The binder covered an exposed strand of Caenorhabditis ATG12, a ubiquitin-like autophagy protein, along with the neighbouring helix and part of the N-terminal loop. Every structure and outcome here was computed, and none was measured.

Target sequence: MSEIQPQDAPKLKPPKIRVRIDKIDDESGEVKKKNYDIKLSDTVAHFTATMRKVLRIPASDSLFFYIHERFSPSLDTTFEILARHYAEKDEKGKEVLHLKFSTTPVYG

Starting 74-residue minibinder: GYYDYKNPWAQYFKRYYTLLRAKEKDGYVIFLYRSNYAYYEDPYAIVVYDSNGQVEYAQYEDTFDEGLREYRRA

The predicted pose of the binder on its target:
């Protein structure tokens, strides 16, 4: 019997996107990239509120996310829109949205 | 359509992951899972469910210790 593999699994495809996050300007690579699955219906605003808790960002600090180290999307933007325009496929064909975060406004 | 609109994300975790820990906090249910497939990168998942049983988000970690730590913090 064939073993079950991810591409052979039943088609239970939730409306989500894989988001990979690291810190902006981490030249050393010391900050490990973190992976999340995020609902396509979530806004950047909701995502930021969630990630403040997950990344343990104090309420007194800002939290900004950047695409391509160039721009921070508006808080109204959904992850459906972000995935459509900026997600990239990995070697297995899976869509991944790459974000970087900063606690100060930064452009790379 | 052939796509099940109810809890498709919860069904995914039920089928492909093994539950290790469960807690309730502020109306949310938080599960720590391990992937059933040894070759998955970051096989530990912290999955937060809302009061309707829908997944809010999933967070993935590569070791049990990191997975347990993040589960406890959620």
């Amino acid at each position: 019997m064939s073993e079950i593999q991810p591409q052979d699994a039943p088609k239970l495809k939730p409306p989500k996107i894989r988001v990979r996050i690291d810190k902006i300007d981490d030249e050393s690579g010391e900050v490990k990239k973190k992976n999340y699955d995020i609902k396509l219906s979530d806004t950047v605003a909701h995502f930021t509120a969630t990630m403040r808790k997950v990344l343990r960002i104090p309420a007194s600090d800002s939290l900004f996310f950047y695409i391509h180290e160039r721009f921070s999307p508006s808080l109204d933007t959904t992850f459906e829109i972000l995935a459509r325009h900026y997600a990239e496929k990995d070697e297995k064909g899976k869509e991944v949205l790459h974000l970087k975060f900063s606690t100060t406004p930064v452009y790379g | 359509g052939y796509y099940d609109y109810k809890n498709p994300w919860a069904q995914y975790f039920k089928r492909y992951y093994t539950l290790l820990r469960a807690k309730e906090k502020d109306g949310y249910v938080i599960f720590l899972y391990r992937s059933n497939y040894a070759y998955y990168e970051d096989p530990y998942a912290i999955v937060v469910y809302d009061s309707n049983g829908q997944v809010e988000y999933a967070q993935y970690e590569d070791t049990f210790d990191e997975g347990l730590r993040e589960y406890r913090r959620a």

The binder's fourth strand paired with target N35 and D37, while its first helix lay against the loop around target P14. Each candidate was built on the template, the best design up to that point, and substitutions always refer to the binder.

## Candidate 1: A58K

A58, in the pairing strand, made a backbone hydrogen bond with target D37. The model suggested that A58K left affinity far lower than before. No reliable pose emerged. Lysine has the same backbone groups, so its long, charged side chain probably could not be accommodated.

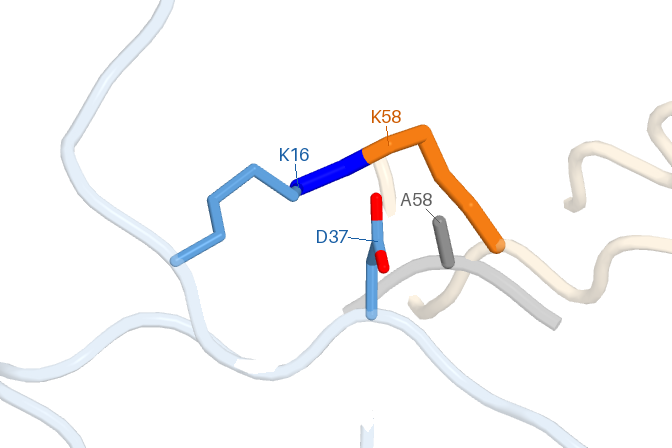
A58K beside target K16 and D37, with the old side chain gray, the new one orange and target residues blue. The close-ups each come from a single predicted structure, whose polar contacts are dashed; the text counts only contacts that most of the models share.

## Candidate 2: F13Y

F13, in the first helix, had no consistent target contact. Carrying F13Y, the binder formed a stronger predicted interaction, and this became the template. The tyrosine just grazed target D37. Its hydroxyl may suit that polar neighbourhood, though so light a contact explains little.

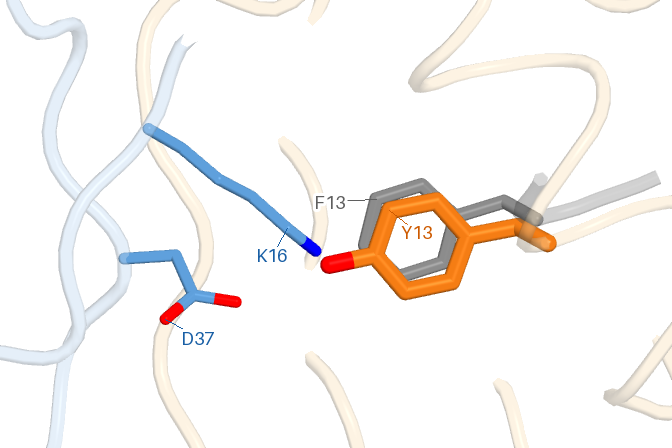
F13Y with target K16 and D37.

## Candidate 3: Y60Q

Y60 lay against target R18, N35, Y36 and D37, hydrogen-bonding to D37 and the N35 backbone. Predicted binding after Y60Q was far worse than the template's. Glutamine kept both bonds but lost target Y36. Binder Y16 picked up target L12, while binder E56 and E61 lost their polar contacts. The broad ring probably seated the strand in a way that hydrogen bonds alone could not.

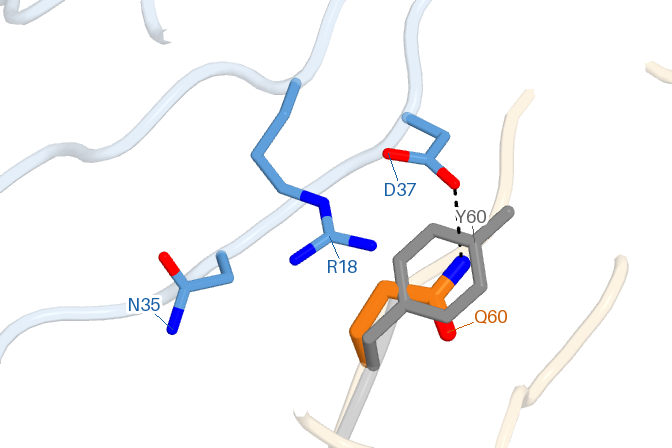
Y60Q with target R18, N35 and D37, the old binder laid onto the new pose.

## Candidate 4: Y39K+R73L

Loop residue Y39 brushed target K92, and R73, in the second helix, pressed against the similarly charged target R56. The model put affinity higher after Y39K+R73L, and both were carried forward. Binder K39 made no lasting contact, while L73 still rested on R56. Binder E70 gained a salt bridge to that arginine, and binder P8 reached target L12. Relief of charge repulsion is a plausible reason, but neither substitution was tested alone.

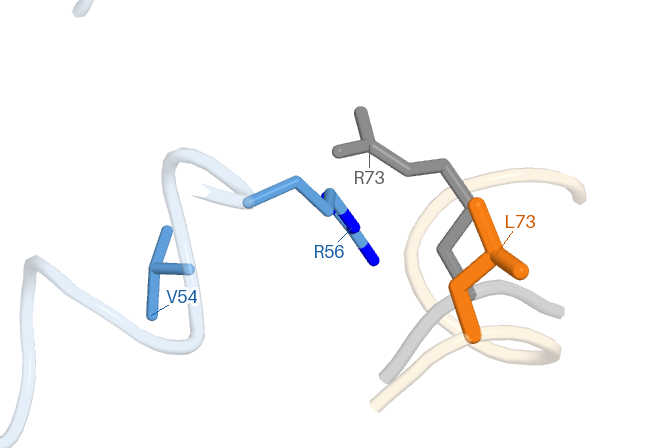
R73L with target V54 and R56.

## Candidate 5: E61A+D62G+E70F

E61, D62 and E70 formed salt bridges with target K34, K32 and R56, respectively. With E61A+D62G+E70F, the modelled interaction was far weaker than the template's. None of the replacements held a contact. The pose shifted, taking binder L73 off target R56 and bringing binder Y37 onto target Q5. Stripping three acids from opposite a basic surface probably accounted for the loss.

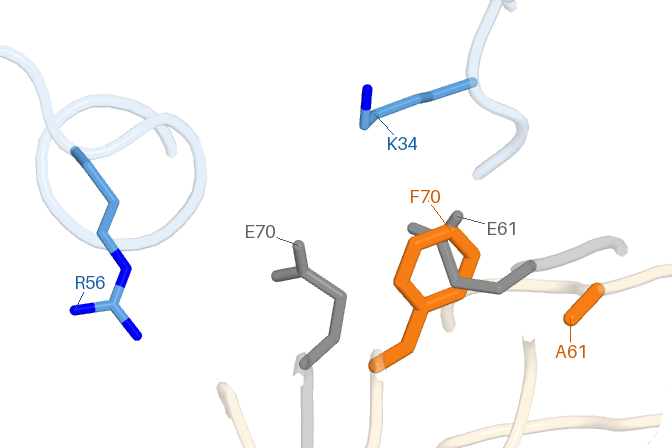
E70F and E61A with target K34 and R56.

## Candidate 6: Q54Y+Y57F+G67A

Strand residue Y57 sat on T50 and V54 of the target helix, while Q54, in a loop, and G67, in the second helix, had no regular contact. Binding after Q54Y+Y57F+G67A was predicted to be better, making this the template. F57 kept the same partners, Y54 and A67 gained none, and binder E56 lost its hydrogen bond to target H46. The contacts do not explain the gain, though alanine may have steadied the helix.

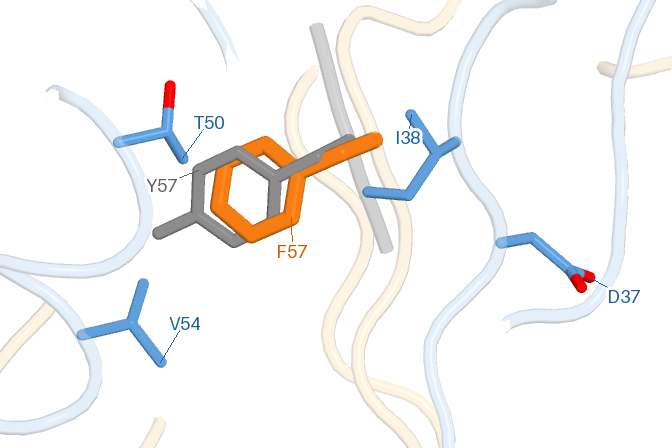
Y57F with target D37, I38, T50 and V54.

## Candidate 7: P8L+A58S+E70L

P8, in the first helix, leaned on target L12 and P14, A58 paired with target D37, and E70 bridged to target R56. The model suggested that P8L+A58S+E70L lowered affinity sharply. The binder could not be placed with confidence. Three interface positions changed together, so the loss cannot be assigned to one.

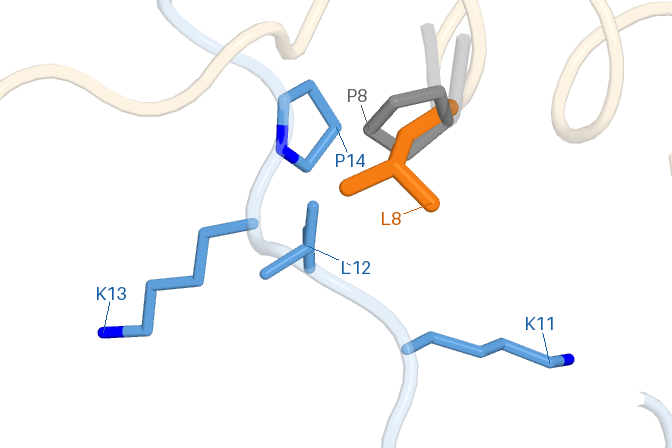
P8L with target K11, L12, K13 and P14, the variant laid onto the earlier design's pose.

## Candidate 8: K6N+R15K+F57Y

K6 and R15 had no persistent contacts, and F57 covered target T50 and V54. Carrying K6N+R15K+F57Y, the binder roughly matched the template in predicted strength, and the template stayed. N6 and K15 remained free, and Y57 kept the same partners. Binder E56 regained its bond to target H46 but approached the likewise acidic target D42. Either ring appeared acceptable at position 57.

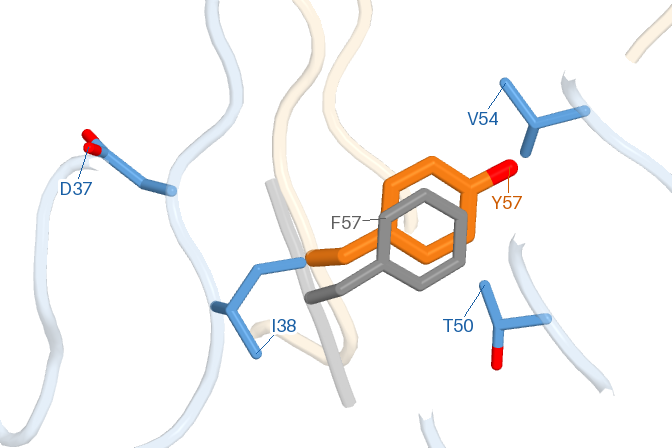
F57Y with target D37, I38, T50 and V54.

## Candidate 9: P43L+V55I

Of these loop residues, P43 had no stable contact and V55 skimmed target K39. Computed binding after P43L+V55I was on par with the template's, so neither was kept. The replacements stayed equally peripheral. Binder D42 traded its hydrogen bond to target N35 for a salt bridge with target R18, and binder W9 lost target P14 and I38. These changes may have offset one another.

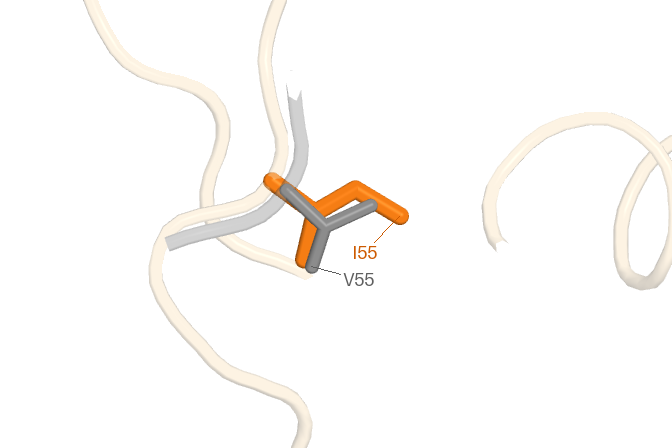
V55I, with no target residue close enough to be drawn.

## Candidate 10: E41D+E70F

Loop residue E41 had no settled partner, whereas E70 paired with target R56. The model left affinity far lower after E41D+E70F. The pose moved, with F70 lying on target K34 and D41 grazing target K92. The new packing seemingly could not replace the salt bridge, although E41D may have contributed.

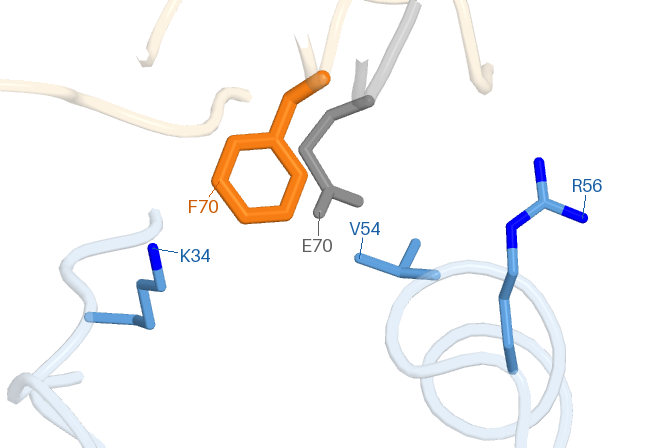
E70F with target K34, V54 and R56.

## Candidate 11: Y5D+Y60K

Y5 lightly touched the target's N-terminal loop, and Y60 spanned target R18 and N35 through D37. With Y5D+Y60K, the predicted interaction was much weaker. D5 lost contact, and the pose shifted, bringing binder Y12 and Y16 onto target P10. K60 kept the backbone bond but lost target Y36 and the hydrogen bond to D37. It also set a positive charge beside R18, which probably compounded the loss of the ring.

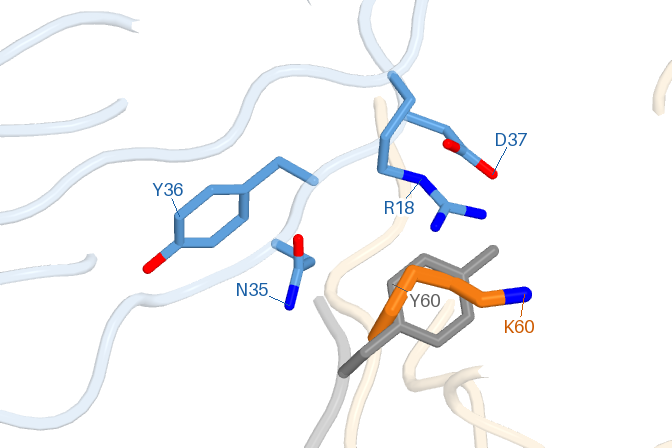
Y60K with target R18, N35, Y36 and D37.

## Candidate 12: P8L+E70L

P8 rested on target L12 and P14, and E70 faced target R56 in a salt bridge. Binding after P8L+E70L was expected to be far worse. In a displaced pose, L8 kept only L12, and L70 just reached target K34. Either lost contact could have mattered. This pair was therefore costly even without candidate 7's A58S.

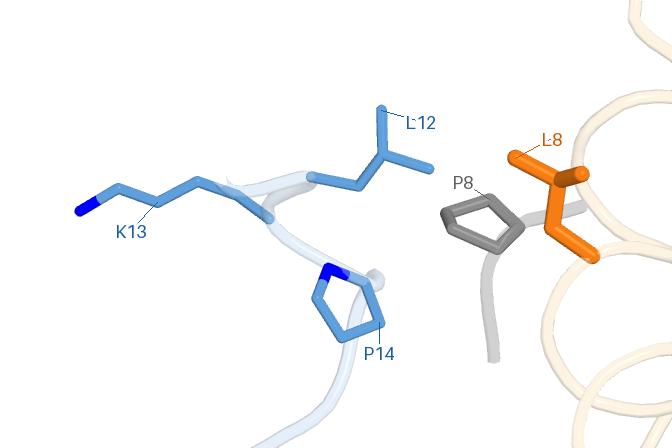
P8L with target L12, K13 and P14.

## Candidate 13: A58W+Q59I+Y60Q

These consecutive residues ran along the target strand, with A58 bonded to target D37, Q59 against target Y36 and Y60 bonded to target N35 and D37. The model suggested that A58W+Q59I+Y60Q greatly reduced affinity. It found no dependable pose. Y60Q had already been costly alone, and tryptophan probably added crowding.

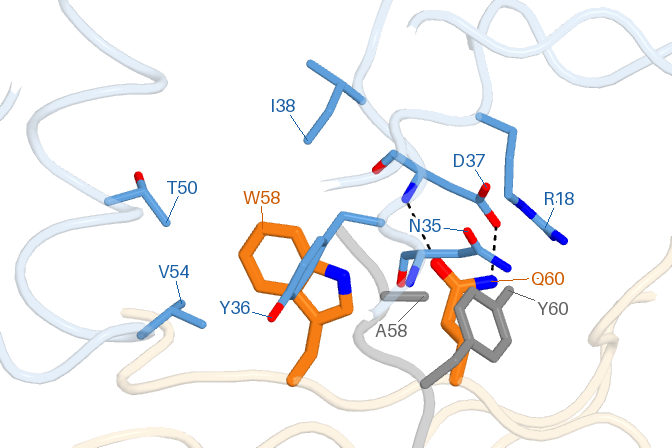
Y60Q and A58W with target R18, N35, Y36, D37, I38, T50 and V54.

## Candidate 14: W9L+A58Y

W9, in the first helix, lay across target P14, K16, D37, I38 and K39, and A58 paired with that same D37. Carrying W9L+A58Y, the binder had a far weaker computed interaction. Its placement was uncertain. Leucine probably covered too little of the indole's footprint, but the bulk at position 58 could also explain the result.

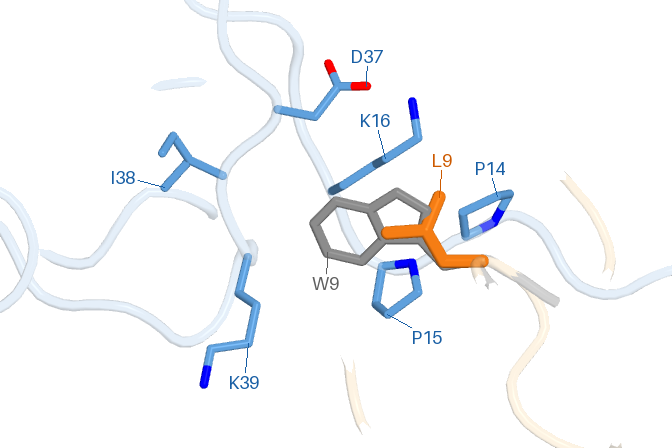
W9L with target P14, P15, K16, D37, I38 and K39, the variant laid onto the earlier design's pose.

## Candidate 15: Y40E

Loop residue Y40 had no sustained target contact. Predicted binding after Y40E was about level with the template's, and it was not adopted. Glutamate found no partner either, suggesting that added negative charge does little without a basic residue to pair with.

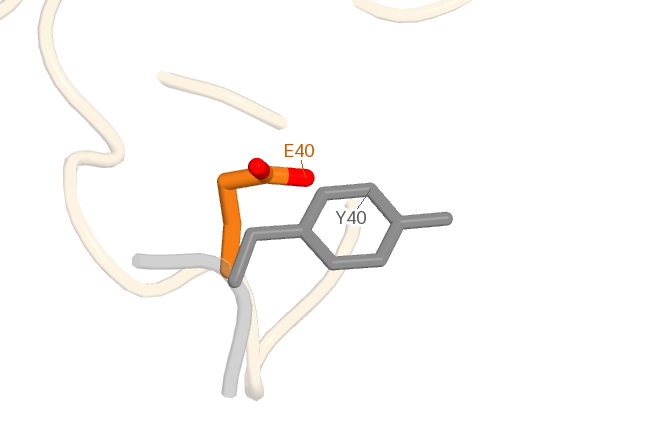
Y40E, with no target residue near enough to show.

## Candidate 16: W9Q+D42Y+V55R

W9 spanned the target's N-terminal loop and strands, binder D42 hydrogen-bonded to target N35, and V55 brushed target K39. The model put affinity far lower after W9Q+D42Y+V55R. No trustworthy pose was obtained. Losing the indole is a likely cause, though the lost acid or an arginine near target K39 may also have hurt.

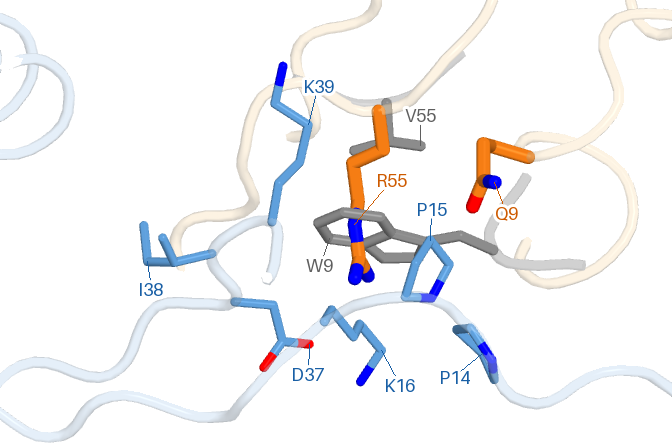
W9Q and V55R with target P14, P15, K16, D37, I38 and K39, the variant laid onto the earlier design's pose.

## Candidate 17: Y16F+A58L+Y60W

Y16 no longer made regular contact, while A58 and Y60 supplied the backbone bonds to target D37 and N35. With Y16F+A58L+Y60W, the modelled interaction was much weaker. The complex had no well-defined arrangement. Enlarging both strand residues may have obstructed pairing, but tryptophan at 60 was never tested separately.

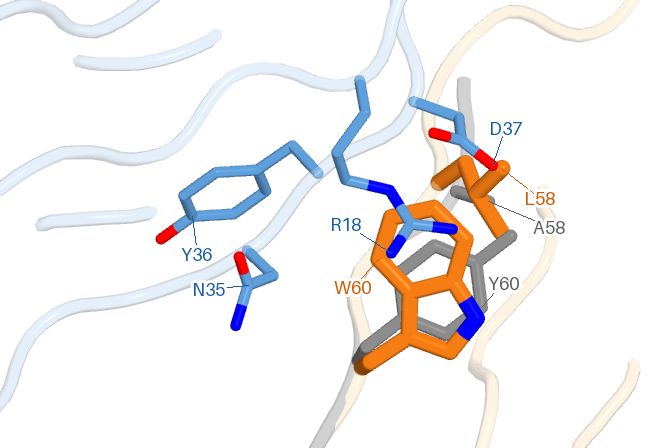
Y60W and A58L with target R18, N35, Y36 and D37, the variant laid onto the earlier design's pose.

## Candidate 18: E41S+L73I

E41 had no fixed partner, and L73 rested on target R56. Predicted binding after E41S+L73I was worse than the template's. S41 stayed free and I73 still touched R56, but the pose shifted. A beta-branched side chain may suit this helix less well, though the contacts leave the cause open.

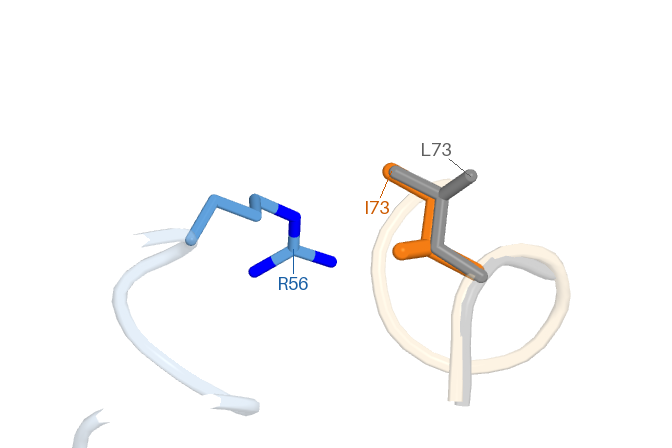
L73I with target R56.

## What the target wants

The best design was candidate 6, carrying F13Y+Y39K+Q54Y+Y57F+G67A+R73L. It was predicted to bind far better than the starting design, with a confidently modelled interface.

Final sequence: GYYDYKNPWAQYYKRYYTLLRAKEKDGYVIFLYRSNYAKYEDPYAIVVYDSNGYVEFAQYEDTFDEALREYRLA

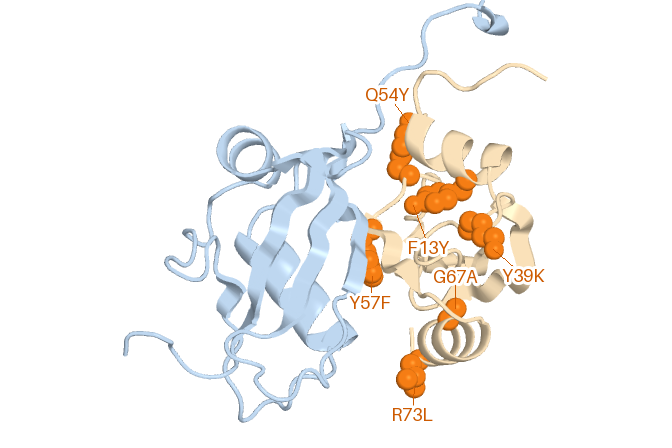
The final complex, with the target pale blue, the binder pale orange and side chains that differ from the start as orange spheres.

The predictions favor a binder strand paired with target N35 and D37, with alanine at 58 and tyrosine at 60. Every larger residue tried at 58 came with the loss of a reliable pose, though only lysine was tested alone. Position 57 accepted phenylalanine or tyrosine against target T50 and V54. In the first helix, tyrosine was preferred to phenylalanine at 13. P8 and the broad ring of W9 appear worth keeping against target P14, although neither was changed in isolation.

Around this core, the predictions favor acids facing the target's basic residues: binder E56 at target K39, E61 at K34, D62 and E66 at K32, and E70 at R56, with leucine at 73 resting on that arginine. They argue against crowding the paired strand, giving up the rings at 9 and 60, placing positive charge beside target R18 or R56, and trading salt bridges for hydrophobic side chains.